Mutations in a minibinder against a Paenibacillus nitroreductase domain-containing protein

Target sequence, possibly one domain of the full protein: MVGFIKWRRGHLMSYSARPVSENHILELLNVAVWAPNDGMREPWRFIFIGSGNTDMLSELQDQASAYLILVIKEDHDPHKIEEDYGAASCLMQNFRLLAQESMLHVRMTMNDWIYERACTRRFGVHDDERIVAVLEMGYHEQSMEPVKVESTPDLTFELL

Starting minibinder, 83 residues: MSPENRRIAERVLRRARYLRRRYAGSPAVALRQFIEKLVVRTEALLASDLPEDEVSREVEEIARMLGGLLFFIDFYGPELEPN

The binder met the target mainly through its helix 3. At one end, binder E60, E61, A63 and R64 faced a partly charged patch made of target E74, D75, H76, P78, I81, Y85 and R130. Farther along, binder F71 sat in a largely nonpolar pocket that included target A88, M92, M108 and V132, with binder F72, F75 and Y76 gathered around target M108. Helices 1 and 2 and the binder's loops made contacts at the margins.

All structures and binding outcomes described here were computed, and none came from an experiment. Each mutant was made from the running best, initially the starting design, and compared with it.

1. V59M, in helix 3, was predicted to be harmless but brought no gain. Binder V59 had only grazed target P78, and the longer methionine found no lasting partner. The position seemed too peripheral for extra nonpolar surface to matter, and the starting design remained the running best.

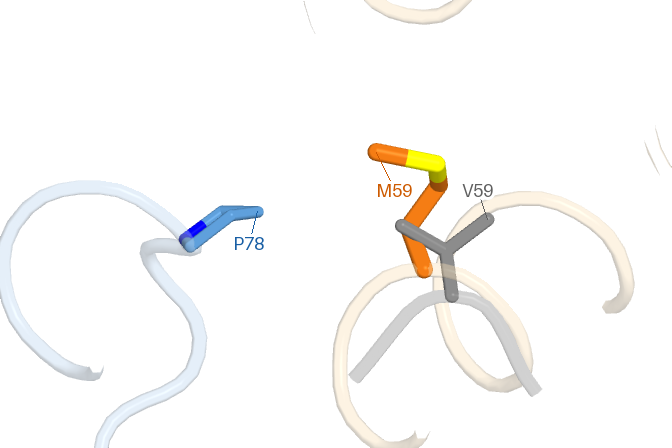
V59M beside target P78, with the old side chain in gray, the new one in orange and target residues in blue. Dashes in these pictures mark polar contacts in a single prediction; a bond that most other predictions lack is treated as absent in the text.

2. R64K, in helix 3, was predicted to destabilize the complex severely and was not kept. The arginine had rested against target E74, I81, Y85 and R130, forming a salt bridge with E74 and a hydrogen bond to the D75 backbone. With lysine, the binder could not be placed reliably. Since the charge was preserved, the site probably depended on arginine's flat guanidinium group, which donates hydrogen bonds in several directions.

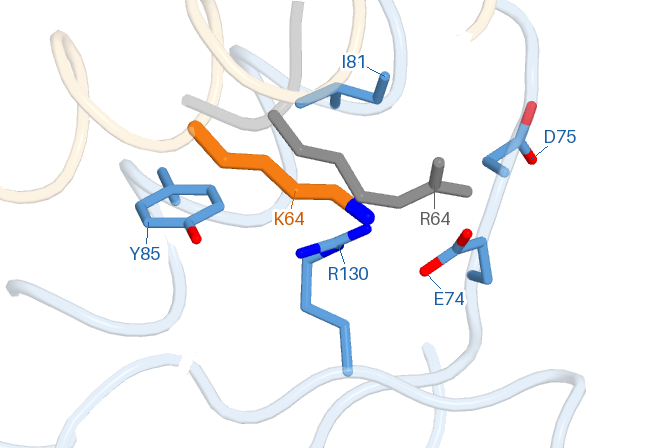
R64K among target E74, D75, I81, Y85 and R130.

3. R64D, at the same position, was computed to be highly unfavorable. Aspartate might in principle have relieved the like-charge pairing with target R130, but no dependable binding mode emerged. It was probably too short to replace the arginine's contacts, and its charge would oppose target E74. The binder retained R64.

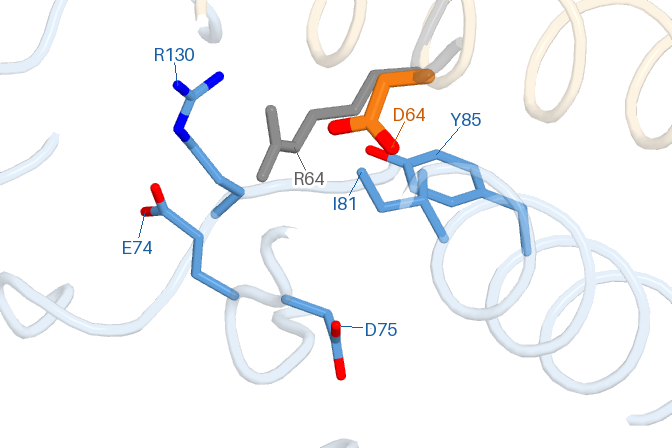
R64D, with the mutant laid onto the earlier design's pose, beside target E74, D75, I81, Y85 and R130.

4. Y76W, late in helix 3, was far inferior by the score and was dropped. The tyrosine had lain against target M108 and hydrogen-bonded to its backbone, whereas the mutant's position on the target was uncertain. Tryptophan is bulkier and lacks the hydroxyl, so it may have been unable to meet that target strand in the same way.

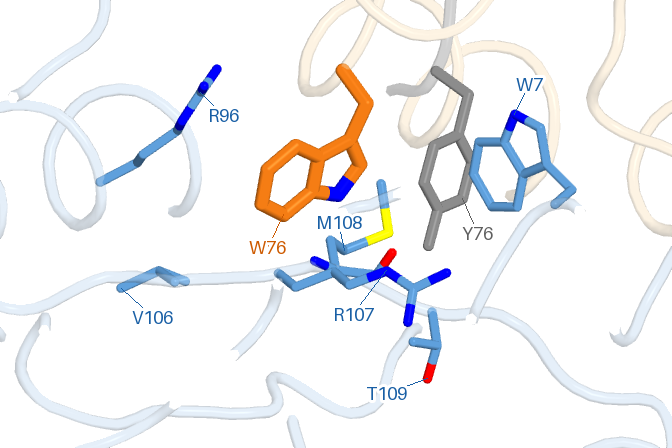
Y76W near target W7, R96, V106, R107, M108 and T109.

5. G68H, in the middle of helix 3, was predicted to stabilize the complex and became the running best. Glycine had made only glancing contact with target Y85 and M110, while histidine leaned on target Y85 and I114 and hydrogen-bonded to Y115. The pose shifted, bringing binder F34 against target M110, binder F71 against target A133 and binder F75 against target R107. The ring plausibly filled vacant space while offering the target tyrosine a polar partner.

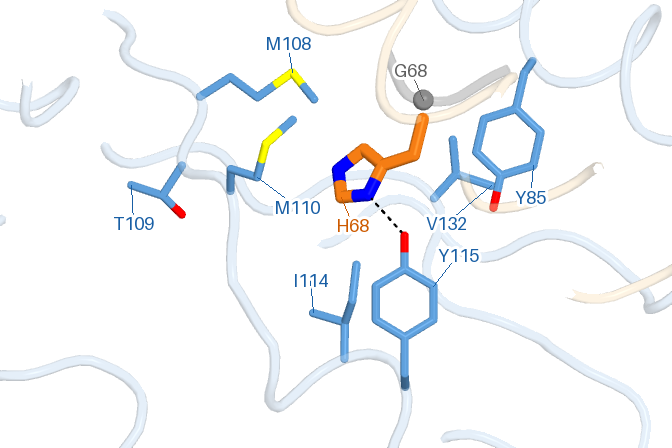
G68H with target Y85, M108, T109, M110, I114, Y115 and V132.

6. L69E, at the next position in helix 3, was predicted to be very harmful, so leucine stayed. It had merely brushed target M110, yet the glutamate mutant had no well-defined docking. So light a contact did not explain the loss. A charge in nonpolar surroundings may have disturbed the packing of the binder's own helices.

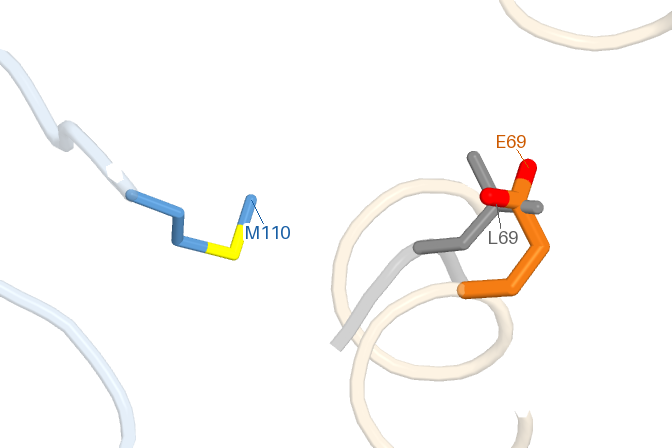
L69E next to target M110.

7. H68W, in helix 3, was computed to be strongly unfavorable. Histidine had fitted against target Y85 and I114 while bonding to Y115, and tryptophan left the binder without a trustworthy placement. The space that accepted an imidazole was probably too small for an indole, or wrongly shaped for it. H68 was carried forward.

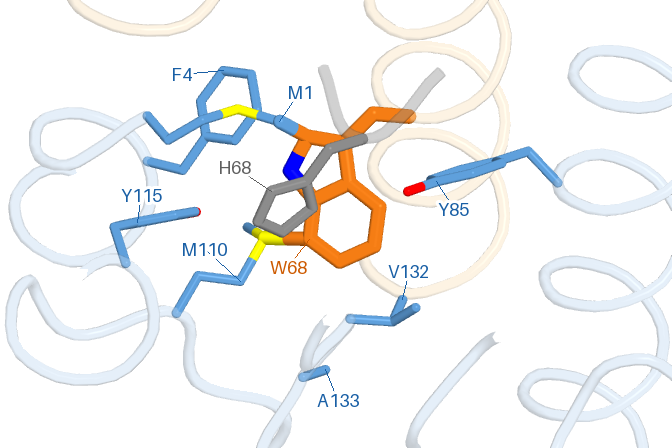
H68W with nearby target residues, including Y85, M110, Y115, V132 and A133.

8. V29H, near the start of helix 2, was about level by the score. The valine had touched target G3, and histidine held no consistent contact. That touch near the target's N-terminus apparently contributed little, and the running best did not change.

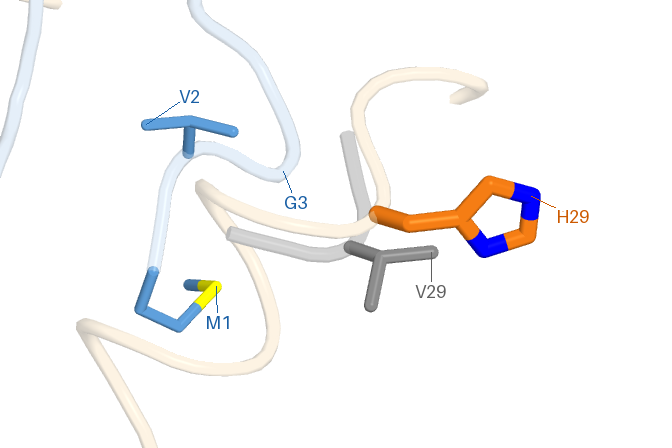
V29H near target M1, V2 and G3.

9. A63Q, in helix 3, was predicted to destabilize the complex greatly and was set aside. Alanine had sat against target P78, but with glutamine the arrangement of the two chains was unresolved. A long side chain ending in a polar amide probably suited this close, nonpolar contact poorly.

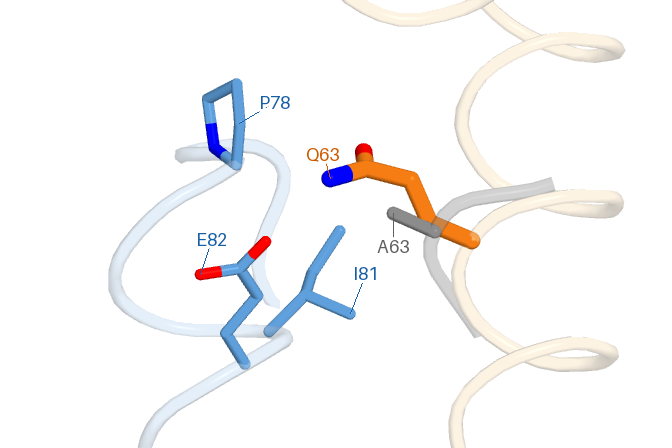
A63Q facing target P78, I81 and E82.

10. R11N, in helix 1, was computed to be neutral and was not adopted. The arginine's salt bridge with target E82 disappeared, asparagine made no regular contact in its place, and binder F75 lost its contact with target R107. The bridge may have been worth little because water competes well for charges at the rim of an interface.

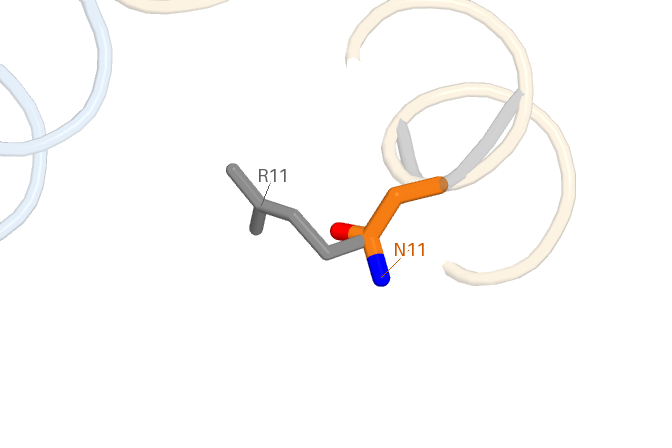
R11N, with the old binder laid onto the new pose and no target residue close enough to be drawn.

11. L31Y, in helix 2, was far inferior by the score, and leucine was retained. Binder L31 had no persistent contact with the target, yet the mutant could not be docked with confidence. The interface contacts offered no explanation, although the larger ring might have crowded the binder's own fold.

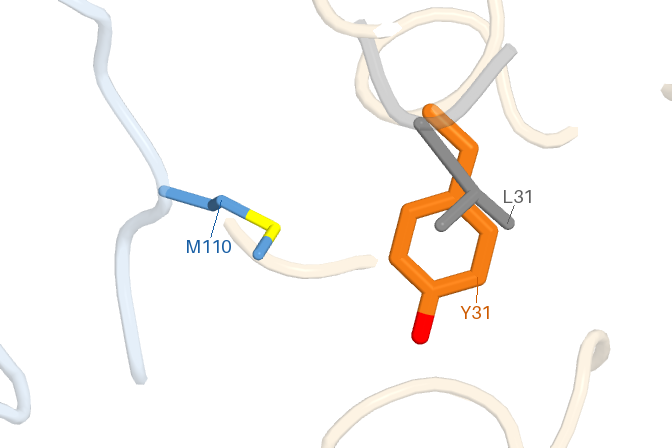
L31Y shown with target M110.

12. F71H, in helix 3, was predicted to be severely harmful and was discarded. Phenylalanine had occupied the pocket formed by target A88, S89, M92, M108, V132 and A133, and histidine gave no credible bound arrangement. Burying a polar ring among mostly nonpolar side chains probably cost hydrogen bonds to water that the pocket could not replace.

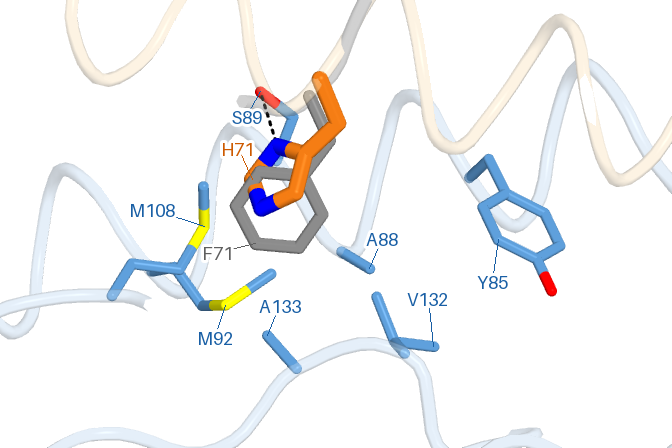
F71H among target Y85, A88, S89, M92, M108, V132 and A133.

13. E79W, in the loop after helix 3, was computed to be unfavorable, so glutamate stayed. In the running best it had formed a salt bridge with target R8, whereas tryptophan settled on nothing. Binder H68 exchanged target I114 for new contacts with Y115 and V132, including a hydrogen bond to the V132 backbone. Binder R64 lost its bridge to target E74, and binder F75 parted from target R107. The cost may therefore have been both local and indirect.

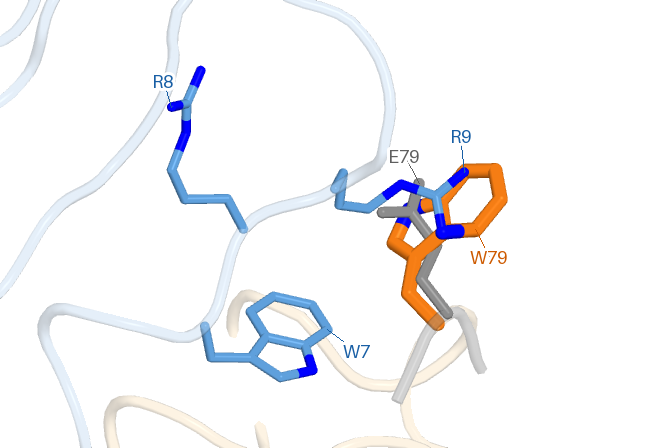
E79W near target W7, R8 and R9.

14. F34Y, in helix 2, was predicted to destabilize the complex markedly and was not carried forward. Phenylalanine had nestled against target M110 and Y115, while tyrosine only skimmed Y115. Binder H68 traded packing against target I114 for Y115, binder K37 lost its salt bridge with target D112, and binder F75 left target R107. The added hydroxyl probably did not fit, displacing the ring and disturbing its neighbors.

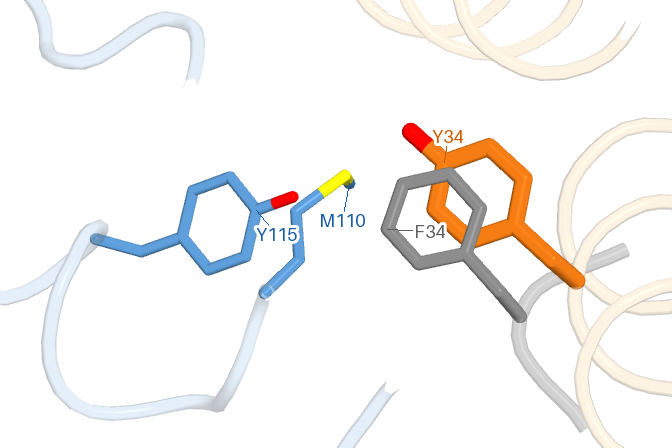
F34Y beside target M110 and Y115.

15. E60L, in helix 3, was inferior by the score, and E60 remained. Glutamate had contacted target H76 and I81 and hydrogen-bonded to H76, despite lying near the like charge of target E74. Leucine touched target H76, D77, P78 and I81 but could not make that bond, and binder H68 lost contact with target I114. Broader packing apparently failed to compensate for the polar interaction.

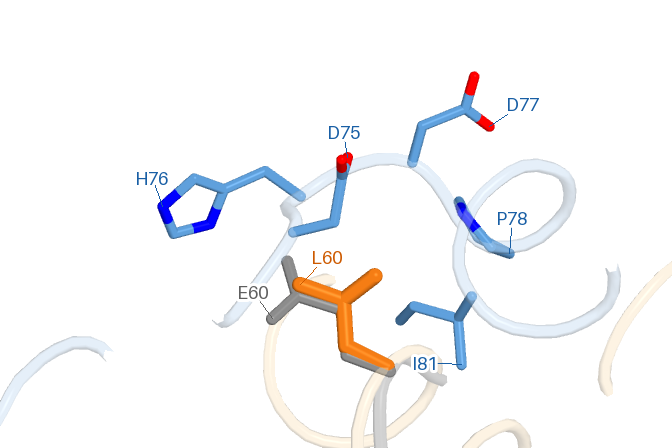
E60L with target D75, H76, D77, P78 and I81.

16. D74A, in helix 3, was predicted to be harmless, with no advantage over the running best, which kept D74. Aspartate had been in marginal contact with target S89 and Q93, and alanine hydrogen-bonded to Q93 through its own backbone. Such a bond needs no particular side chain, and the carboxylate seemed dispensable in this design.

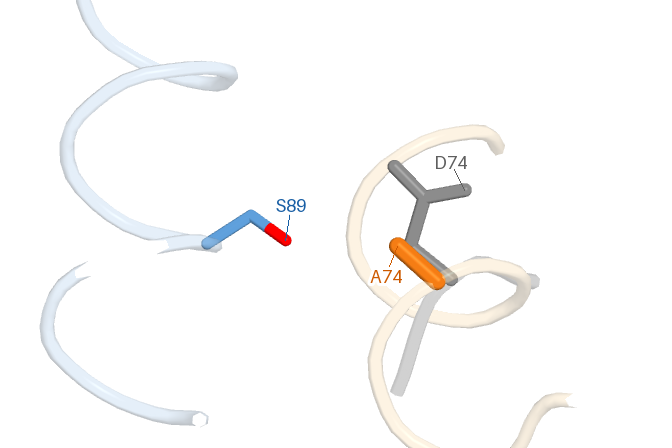
D74A next to target S89.

17. A63V, in helix 3, was computed to be favorable and joined G68H in the running best. Where alanine had reached only target P78, valine also met target I81 and E82. Taken with the glutamine result, this suggested room for a little more bulk against the target helix, provided that the side chain was compact and nonpolar.

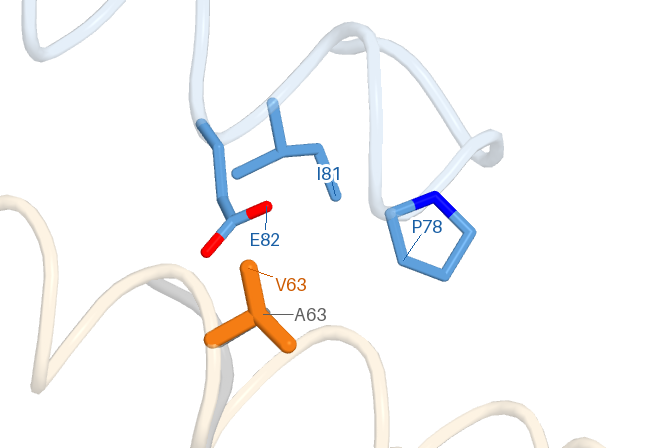
A63V facing target P78, I81 and E82.

18. F71M, in helix 3, was predicted to be helpful and entered the running best. Methionine kept the ring's contacts with target A88, S89, M108 and V132 but gave up M92 and A133. Binder H68 moved from target I114 to M110, and binder D74 lost a backbone hydrogen bond to target Q93. These changes did not by themselves explain the gain. The flexible, still nonpolar side chain may have fitted the pocket with less strain.

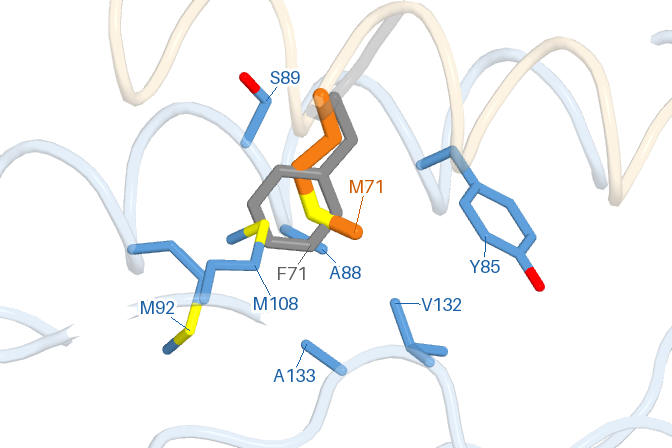
F71M among target Y85, A88, S89, M92, M108, V132 and A133.

The best design of the series carried A63V/G68H/F71M. It was far superior to the start by the score, and its interface was predicted with confidence.

Final sequence: MSPENRRIAERVLRRARYLRRRYAGSPAVALRQFIEKLVVRTEALLASDLPEDEVSREVEEIVRMLGHLLMFIDFYGPELEPN

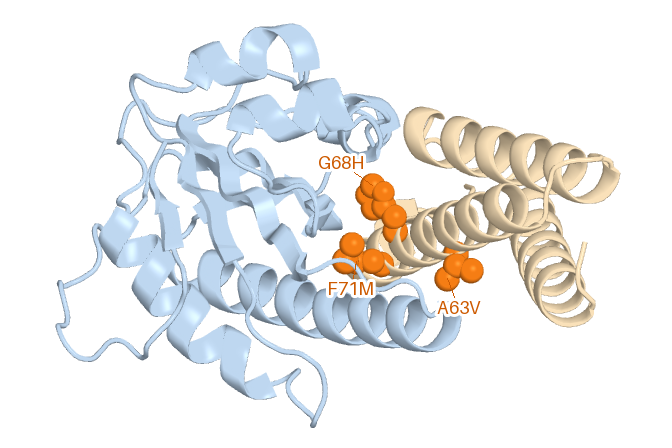
The whole final complex, with the target in pale blue, the binder in pale orange and the side chains of A63V/G68H/F71M as orange spheres.

The predictions favored an interface carried by binder helix 3, with side chains closely matched to each patch. At the charged end, they preferred binder E60 for its hydrogen bond to target H76, and arginine at binder position 64 to engage target E74, the D75 backbone, I81 and Y85. Binder position 63 did best with a compact nonpolar valine, which lay against target I81 in the final complex. Histidine suited binder position 68, where it bonded to target Y115. Binder position 71 called for a nonpolar side chain among target A88, S89, M108 and V132, with methionine ahead of phenylalanine.

Around this center, the predictions favored keeping binder Y76 at the backbone of target M108, binder F34 against target M110 and Y115, and the acidic binder E79 near target R8 and R96. Binder F72 and F75 also covered target M108 but were never varied. Binder positions 11, 29, 59 and 74 each tolerated the one substitution tried.

The computed outcomes argued against tryptophan at binder positions 68, 76 and 79, against the more polar replacements tried at 34, 63 and 71, and against leucine at 60 or lysine or aspartate at 64. They also favored preserving binder L31 and L69, where the substitutions were costly even though these leucines had little or no contact with the target.